# Design review: a minibinder for a polyketide cyclase

The target is a polyketide cyclase from Micromonosporaceae.

Target sequence: MTQVDRQKNHERAIRRMTEAFNSGEVDIVDELVEDTDDVEKTPMPGTSRDRLGLKLKIQHLRSAFPDGKFSIEEITSDGDTVTFRWKLEGTQRGRFLGKQASNRKVSFTGQDVVTFRDGKMVEHRSLDNKGGMLRSRFD

Starting binder: MTEEEQTEKGIKAVEELMKKLRKKYPDADDSDLAGRAIQILVKSGKYPLEVIFNLIDFAYELIEERQ

Modelled complex:
């Protein structure tokens, strides 16, 4: 398999993760992410660094933003690393990160980096401090 | 047991687990220890998902208050 073919598969995996967020179907995480203790390098406070923590993050976000839509605005591959810029739009209908439901619309962006090995995600990192959601959520 | 009572029980469990986990992972910060504690509670099957979310939010508040 060529590097271009591997990179296409990596980018497809990132888009499938976006679909998992938008649908709430977290079981796909088990297919896409390596079952290690330390895949998530920038975990949200109170979540674990493994696949379970990622699943809980998705489910928690869906609970807080039930109309939330996560989209990829830009995606770039370099070797086995994918960098992507994303946008999340929705209404905060539930408590999240210590904040009571505001019932306000949010629109925020962030940039993440994922490293692949043997077709699975082995490292995920948000380049924004604690995810862009905190910084861009407030005027 | 009400969701509120389950949450209070879970908060105590998180705090107790974090104390034990600090001995095992002396270099981990409180955020990491809370995440590990909550992972244990999720795997135990004793708490519904909405209670788990309350525990995550509690851990976040606790960690932010100490900063």
């Amino acid at each position: 398999m060529t590097q271009v073919d591997r990179q296409k598969n990596h980018e497809r995996a990132i888009r499938r993760m976006t679909e998992a967020f938008n649908s709430g179907e977290v079981d796909i995480v088990d297919e896409l992410v390596e079952d290690t203790d330390d895949v998530e390098k920038t975990p949200m406070p109170g979540t674990s660094r493994d696949r379970l923590g990622l699943k809980l993050k998705i489910q928690h976000l869906r609970s807080a933003f039930p109309d939330g839509k996560f989209s990829i605005e830009e995606i770039t591959s370099d070797g086995d690393t994918v960098t992507f810029r994303w946008k999340l739009e929705g209404t905060q209908r539930g408590r999240f990160l210590g904040k009571q439901a505001s019932n306000r619309k949010v629109s925020f962006t962030g940039q993440d980096v994922v490293t692949f090995r043997d077709g699975k995600m082995v490292e995920h990192r948000s380049l924004d401090n604690k995810g862009g959601m905190l910084r861009s959520r407030f005027d | 047991m009400t969701e509120e009572e389950q949450t209070e029980k879970g908060i105590k469990a998180v705090e107790e687990l974090m104390k034990k986990l600090r001995k095992k992972y002396p270099d981990a910060d409180d955020s990491d220890l809370a995440g590990r504690a909550i992972q244990i509670l999720v795997k135990s099957g004793k708490y519904p998902l909405e209670v788990i979310f309350n525990l995550i939010d509690f851990a976040y508040e606790l960690i932010e208050e100490r900063q």

All structures and binding outcomes here are computational estimates, and none has been measured.

## The binder's helices against target Pro45 and His60

The first variant applies p.Ser31His, p.Phe53Val, p.Tyr60Lys and p.Ile63Leu to the starting binder, and the result is a large predicted loss. In binder helix 3, Phe53 originally rests against target Gln59, His60 and Ser63, Tyr60 against target Pro45 and Leu97, and Ile63 against Pro45. Binder Ser31, in helix 2, only grazes target Pro45 and Gly46. The variant cannot be placed reliably on the target. Removing two aromatic rings may cost too much buried surface, but no swap is isolated. The starting binder remains the template, the best design so far on which each variant is built.

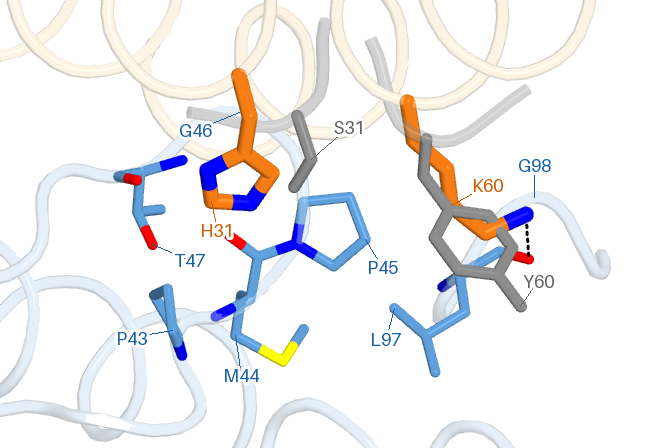
Binder swaps p.Tyr60Lys and p.Ser31His near target Pro45, Gly46 and Leu97, with old side chains gray, new ones orange and target residues blue. Dashes in these pictures mark polar contacts in a single prediction; only those that persist from model to model count as bonds in the text.

With p.Glu50Ala, predicted affinity is essentially unchanged, so the template stays. Binder Glu50 in helix 3 only brushes target Ser63, and alanine makes no lasting contact. The acidic side chain seems to contribute little here.

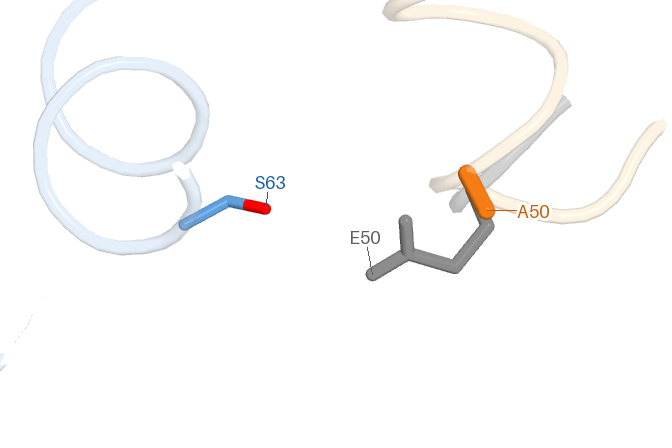
Binder swap p.Glu50Ala beside target Ser63.

The swap p.Tyr60Met is computed to be unfavorable. Methionine still reaches target Pro45 and Leu97, while neighboring binder Glu61 slips off target Gly98. Aromatic rings often stack well against proline, and a flexible chain may cover the same partners less effectively.

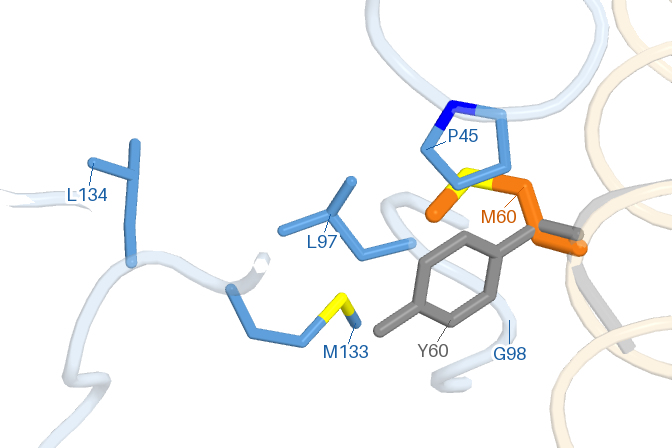
Binder swap p.Tyr60Met with target Pro45, Leu97, Gly98, Met133 and Leu134.

After p.Ile52Gln, predicted affinity falls sharply. Binder Ile52 has only a marginal contact with target Leu56, yet the glutamine variant has no dependable bound arrangement. The contacts do not explain so large a loss. One possibility is that a polar amide disturbs the hydrophobic packing that holds helix 3 in place.

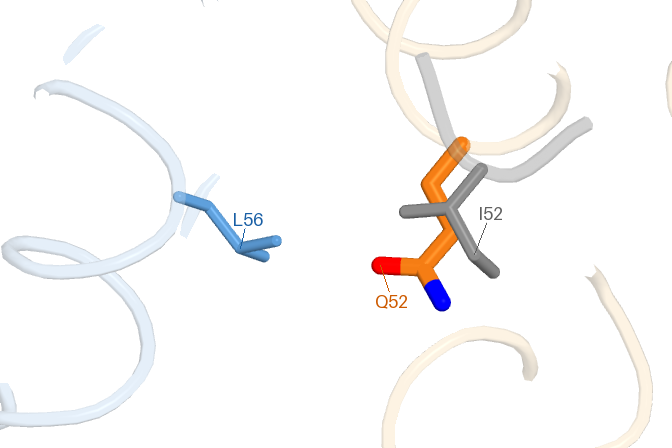
Binder swap p.Ile52Gln next to target Leu56.

Adding a hydroxyl through p.Phe53Tyr brings a large predicted loss. The phenylalanine lies against target Gln59, His60 and Ser63, whereas the tyrosine variant yields no trustworthy complex. The site may lack either the room or a hydrogen-bond partner for a polar group at the tip of the ring.

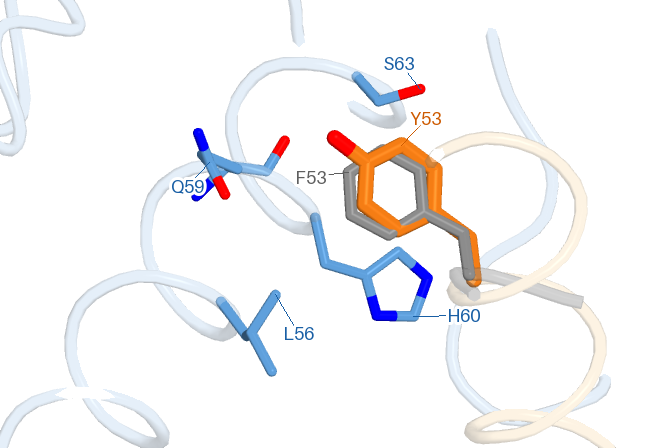
Binder swap p.Phe53Tyr with target Leu56, Gln59, His60 and Ser63.

The combination of p.Ile52Met, p.Phe53Arg, p.Ile56Leu and p.Glu61Met is computed to be strongly unfavorable. In the template, binder Ile56 sits against target Thr47 and His60, and binder Glu61 forms a salt bridge with target Arg95. The variant's placement is too uncertain to assign new contacts. Putting a charge where the Phe53 ring sat is a plausible cause, though the other swaps may share the blame.

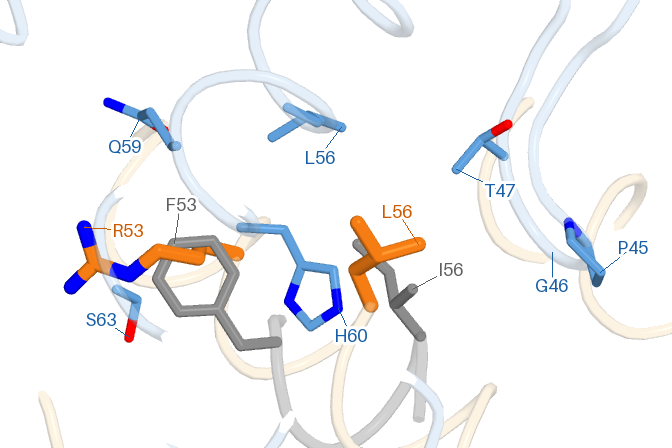
Binder swaps p.Ile56Leu and p.Phe53Arg among target Thr47, Gln59, His60 and Ser63.

On its own, p.Phe53Leu leaves predicted affinity about level and is not carried forward. Leucine keeps target Gln59 and His60 but gives up Ser63. Binder Ile56 shifts from target His60 to target Leu56, and binder Lys43 leaves target Leu52. A nonpolar side chain of suitable shape thus appears sufficient at position 53, even without a ring.

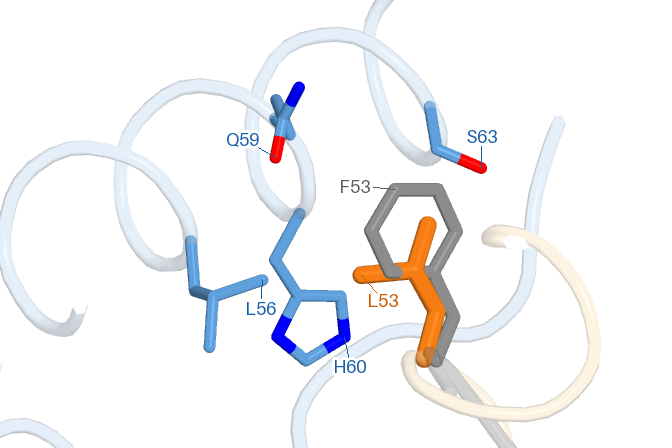
Binder swap p.Phe53Leu facing target Leu56, Gln59, His60 and Ser63.

## Helix 2 and the flanks of helix 3

In helix 2, p.Lys43Met gives a predicted loss. Binder Lys43 leans on target Leu52, while methionine holds no stable contact despite being more hydrophobic. The previous variant shed the same contact at no evident cost, so lysine's charge or its tolerance of solvent may also matter.

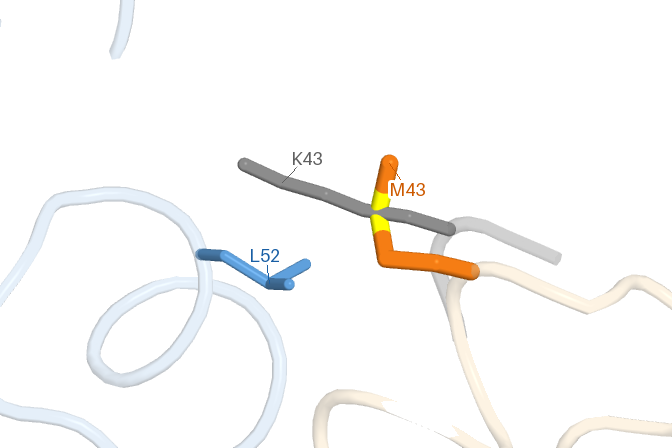
Binder swap p.Lys43Met beside target Leu52.

When p.Gly35Gln, p.Leu49Phe, p.Phe53Val and p.Ile63Gly are made together, predicted affinity falls steeply. Binder Gly35 lies close to the target loop from Gly46 to Ser48, and binder Leu49 meets target Gln59. No credible complex emerges for the variant. Added bulk could crowd those two sites, while the smaller residues at 53 and 63 could remove useful surface, but these effects cannot be separated.

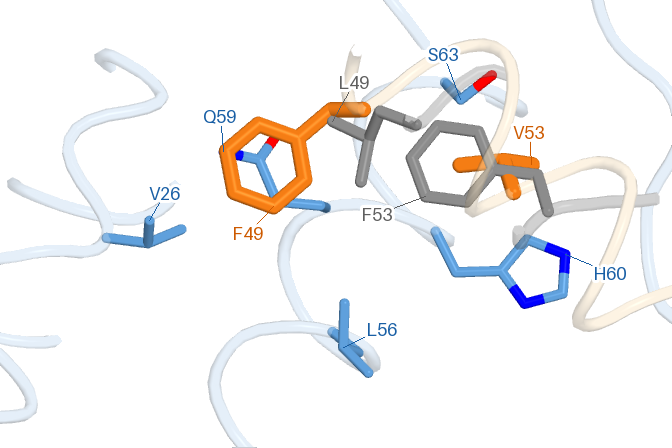
Binder swaps p.Phe53Val and p.Leu49Phe with target Val26, Leu56, Gln59, His60 and Ser63.

The variant carrying p.Asp30Leu, p.Ile38Val, p.Phe53Leu and p.Ile56Val is computed to be unfavorable. Binder position 30 has no lasting target contact before or after. Val38 only skims target Gly46, where isoleucine sat firmly, Leu53 lets go of target Ser63, and Val56 keeps target Thr47 but loses His60. Binder Ser31 gains a hydrogen bond to the Gly46 backbone, which apparently does not make up for shrinking several interface side chains at once.

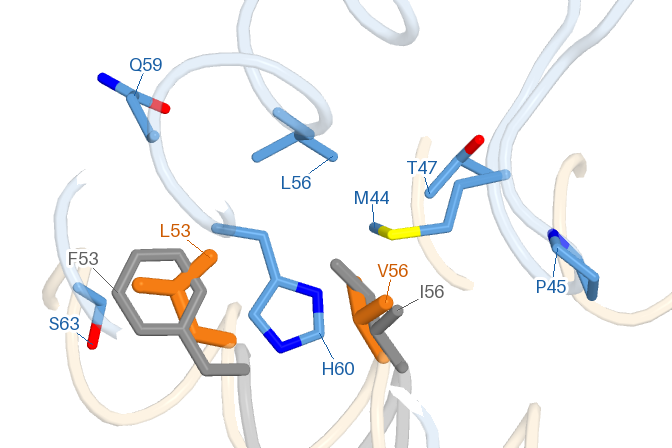
Binder swaps p.Phe53Leu and p.Ile56Val near target Thr47, Gln59, His60 and Ser63.

The swap p.Glu61Val is computed to be roughly neutral, and the template is kept. Valine gives up the salt bridge to target Arg95 and retains only a faint contact with Gly98. An ion pair open to water often adds little net stability, which may be the case here.

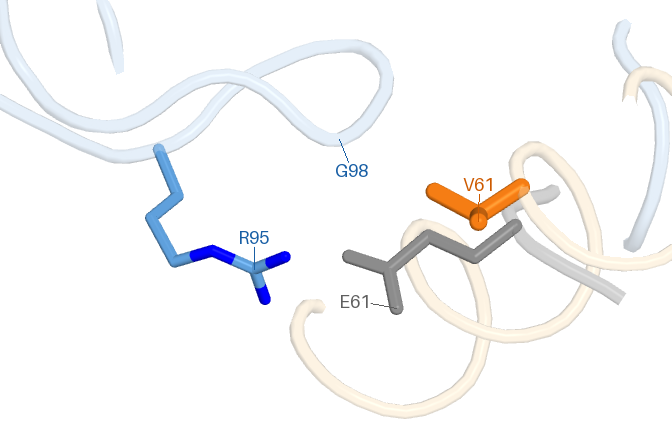
Binder swap p.Glu61Val with target Arg95 and Gly98.

Together, p.Asp32Val, p.Ala34Leu, p.Ile56Val and p.Glu61Asp produce a large predicted loss. In the template, binder Asp32 and Ala34 just reach target Arg49 and Gly46, respectively. The variant has no well-defined binding mode. Leucine might crowd the target loop and Val56 might leave a gap near target His60, but neither idea is tested alone.

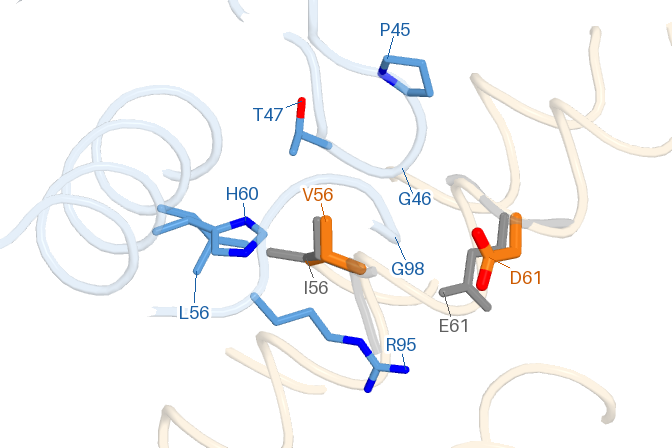
Binder swaps p.Ile56Val and p.Glu61Asp among target Thr47, His60, Arg95 and Gly98.

With p.Leu49Thr, predicted affinity falls. Threonine does not maintain leucine's contact with target Gln59, and binder Gln39 also comes away from target Leu52. This end of helix 3 seems to need more nonpolar reach than threonine offers.

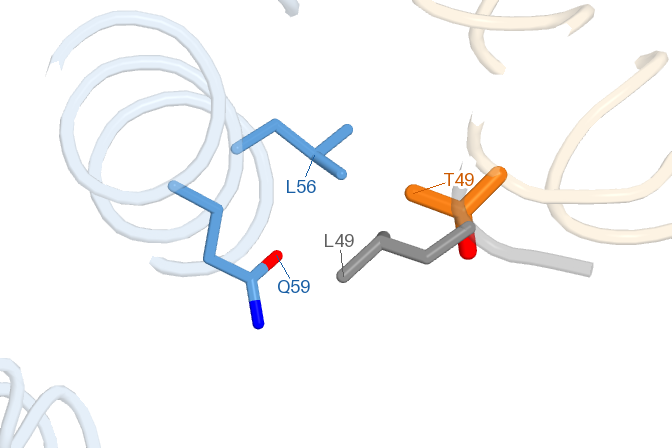
Binder swap p.Leu49Thr near target Leu56 and Gln59.

## Helix 3 between target Gln59 and Leu97

Made alone, p.Phe53Val is computed to be strongly unfavorable. The ring's contacts with target Gln59, His60 and Ser63 give way to an unreliable complex. Since leucine is tolerated, valine is probably too short, or its branching next to the backbone suits the helix poorly. This swap could by itself account for the losses in both earlier variants that contain it.

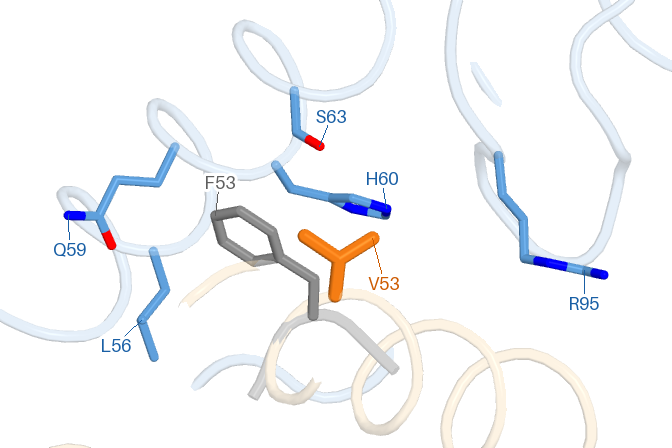
Binder swap p.Phe53Val with target Leu56, Gln59, His60, Ser63 and Arg95.

Combining p.Ala34Val, p.Leu49Val, p.Ile56Val and p.Glu61Val leads to a large predicted loss. The original residues reach target Gly46, Gln59, His60 and Arg95, among others, but the variant's position is too doubtful to compare. Because p.Glu61Val is neutral alone, suspicion falls on the other swaps or on the combined cost of so many valines in helices.

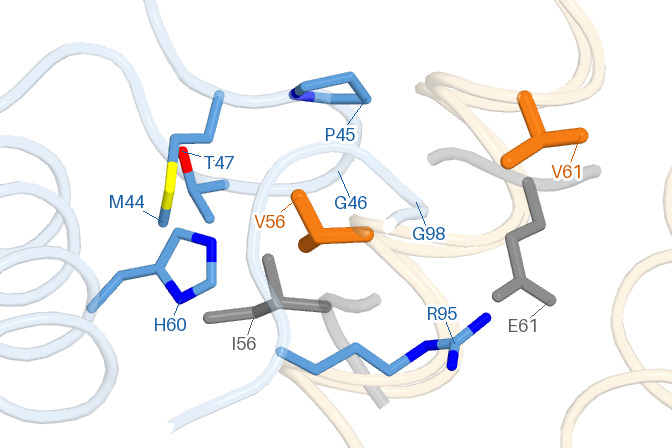
Binder swaps p.Ile56Val and p.Glu61Val near target Thr47, His60, Arg95 and Gly98.

After p.Tyr60Leu, predicted affinity falls. Leucine keeps target Pro45 and Leu97 and adds Arg135, while binder Asp57 draws closer to target Leu97 and Gly98, bonding to the latter's backbone. However, binder Ile56 loses target His60, and binder Glu61 loses Gly98. Taken with the methionine result, this suggests that tyrosine's ring or hydroxyl supplies something that hydrophobicity alone does not.

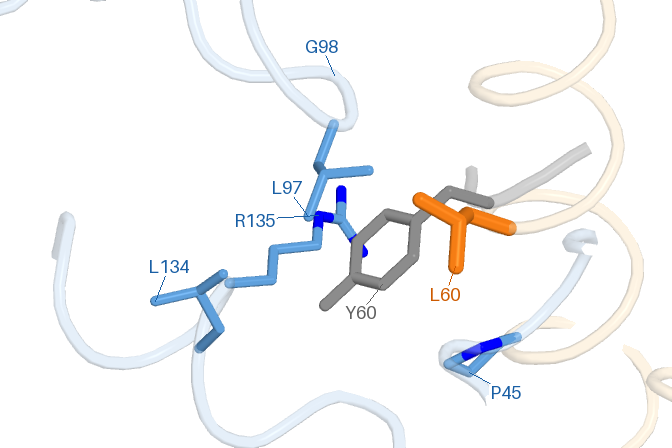
Binder swap p.Tyr60Leu with target Pro45, Leu97, Gly98, Leu134 and Arg135.

The swap p.Asp57Glu brings a large predicted gain and becomes the template. Binder Asp57 only hydrogen-bonds to the backbone of target Leu97. Glutamate keeps that bond, adds hydrogen bonds to target His60 and the Gly98 backbone, and forms a salt bridge with Arg95, while lying along His60, Arg95, Phe96 and Leu97. Binder Tyr60 also takes over the Gly98 contact from Glu61. The extra methylene probably carries the carboxylate far enough to meet both the loop's backbone amides and a positive charge.

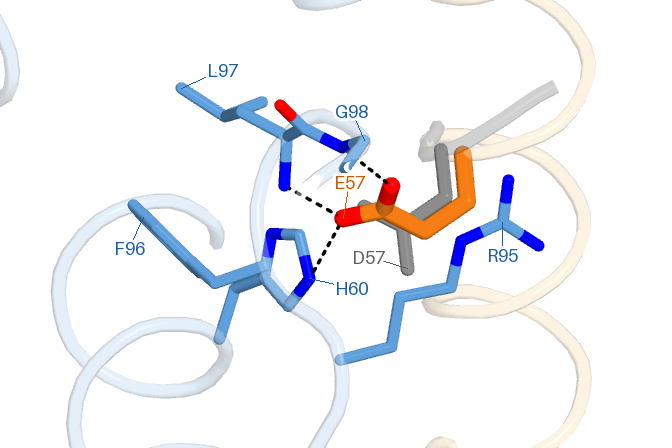
Binder swap p.Asp57Glu with target His60, Arg95, Phe96, Leu97 and Gly98.

## The target loop from Pro45 to Asp50

With p.Gln39Lys added to the Glu57 template, predicted affinity rises, and the swap is carried forward. Lysine preserves glutamine's contacts with target Ser48 and Leu52 and replaces the hydrogen bond to Asp50 with a salt bridge. A hydrocarbon stem ending in a positive charge seems well matched to a leucine beside an acid.

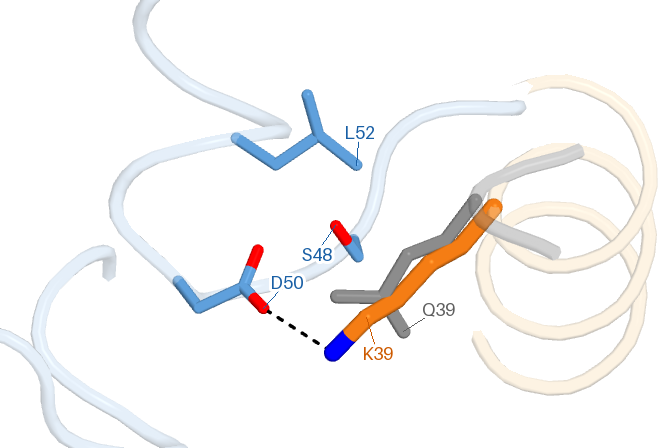
Binder swap p.Gln39Lys with target Ser48, Asp50 and Leu52.

The set p.Ala34Ser, p.Ile38Val, p.Phe53Leu and p.Ile63Val is computed to be favorable and becomes the template. Binder Ser34 hydrogen-bonds to the backbone of target Gly46, which alanine only grazed. Val38 and Val63 retain target Gly46 and Pro45, respectively, and Leu53 keeps target Gln59 and His60 without Ser63. Elsewhere, binder Ile56 gains target Gly46 and Leu56, binder Leu49 settles against Gln59 as in the starting complex, and binder Val42 leaves target Leu56. The new hydrogen bond or a closer overall fit may explain the gain, but no single swap can be credited.

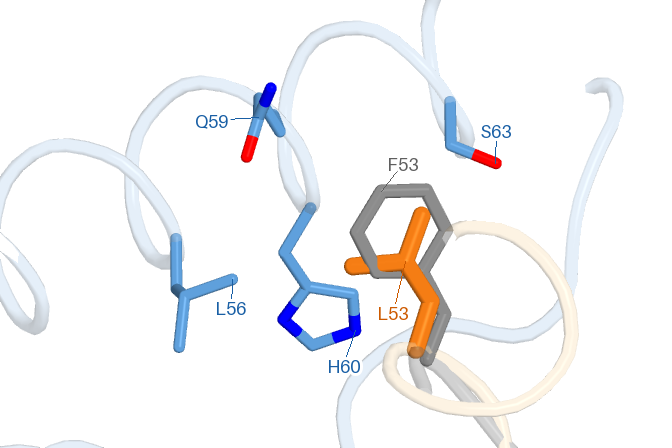
Binder swap p.Phe53Leu alongside target Leu56, Gln59, His60 and Ser63.

## The interface as a whole

This last variant is the best overall, with a large predicted gain over the start. It carries p.Ala34Ser, p.Ile38Val, p.Gln39Lys, p.Phe53Leu, p.Asp57Glu and p.Ile63Val.

Final binder: MTEEEQTEKGIKAVEELMKKLRKKYPDADDSDLSGRAVKILVKSGKYPLEVILNLIEFAYELVEERQ

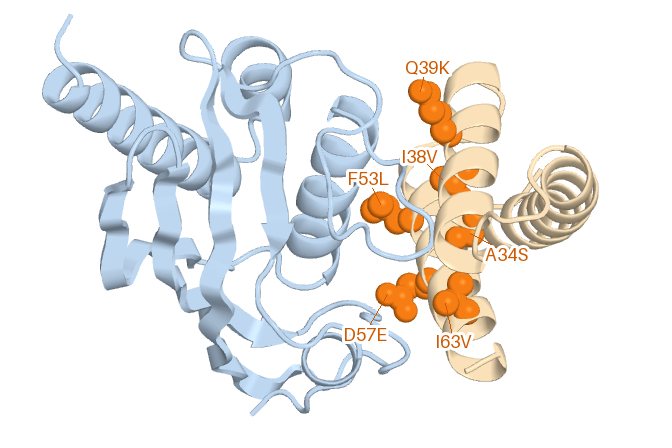
The whole final complex, with the target pale blue, the binder pale orange and side chains that differ from the start as orange spheres.

The predictions favor two well-placed charges on the binder. Glutamate at 57 has the strongest support, reaching target His60 and the loop from Arg95 to Gly98, followed by lysine at 39 opposite target Asp50. Binder Asp32 also pairs with target Arg49 in the final complex, though its contribution is not isolated. Binder Glu50 and Glu61 look replaceable, at least in the starting background.

Around those charges, the predictions favor closely fitted nonpolar side chains on the binder: leucine at 49, leucine or phenylalanine at 53, and tyrosine at 60 against target Pro45 and Leu97. Binder Ile56 is worth keeping, since every variant that changes it shows a predicted loss, although always alongside other swaps. Facing target Pro45 and Gly46, binder Ser34, Val38 and Val63 are supported only as a group with Leu53.

The single swaps most disfavored by the predictions put valine or tyrosine at binder position 53, or glutamine at 52. Threonine at 49, methionine at 43, and methionine or leucine at 60 carry smaller but clear predicted costs.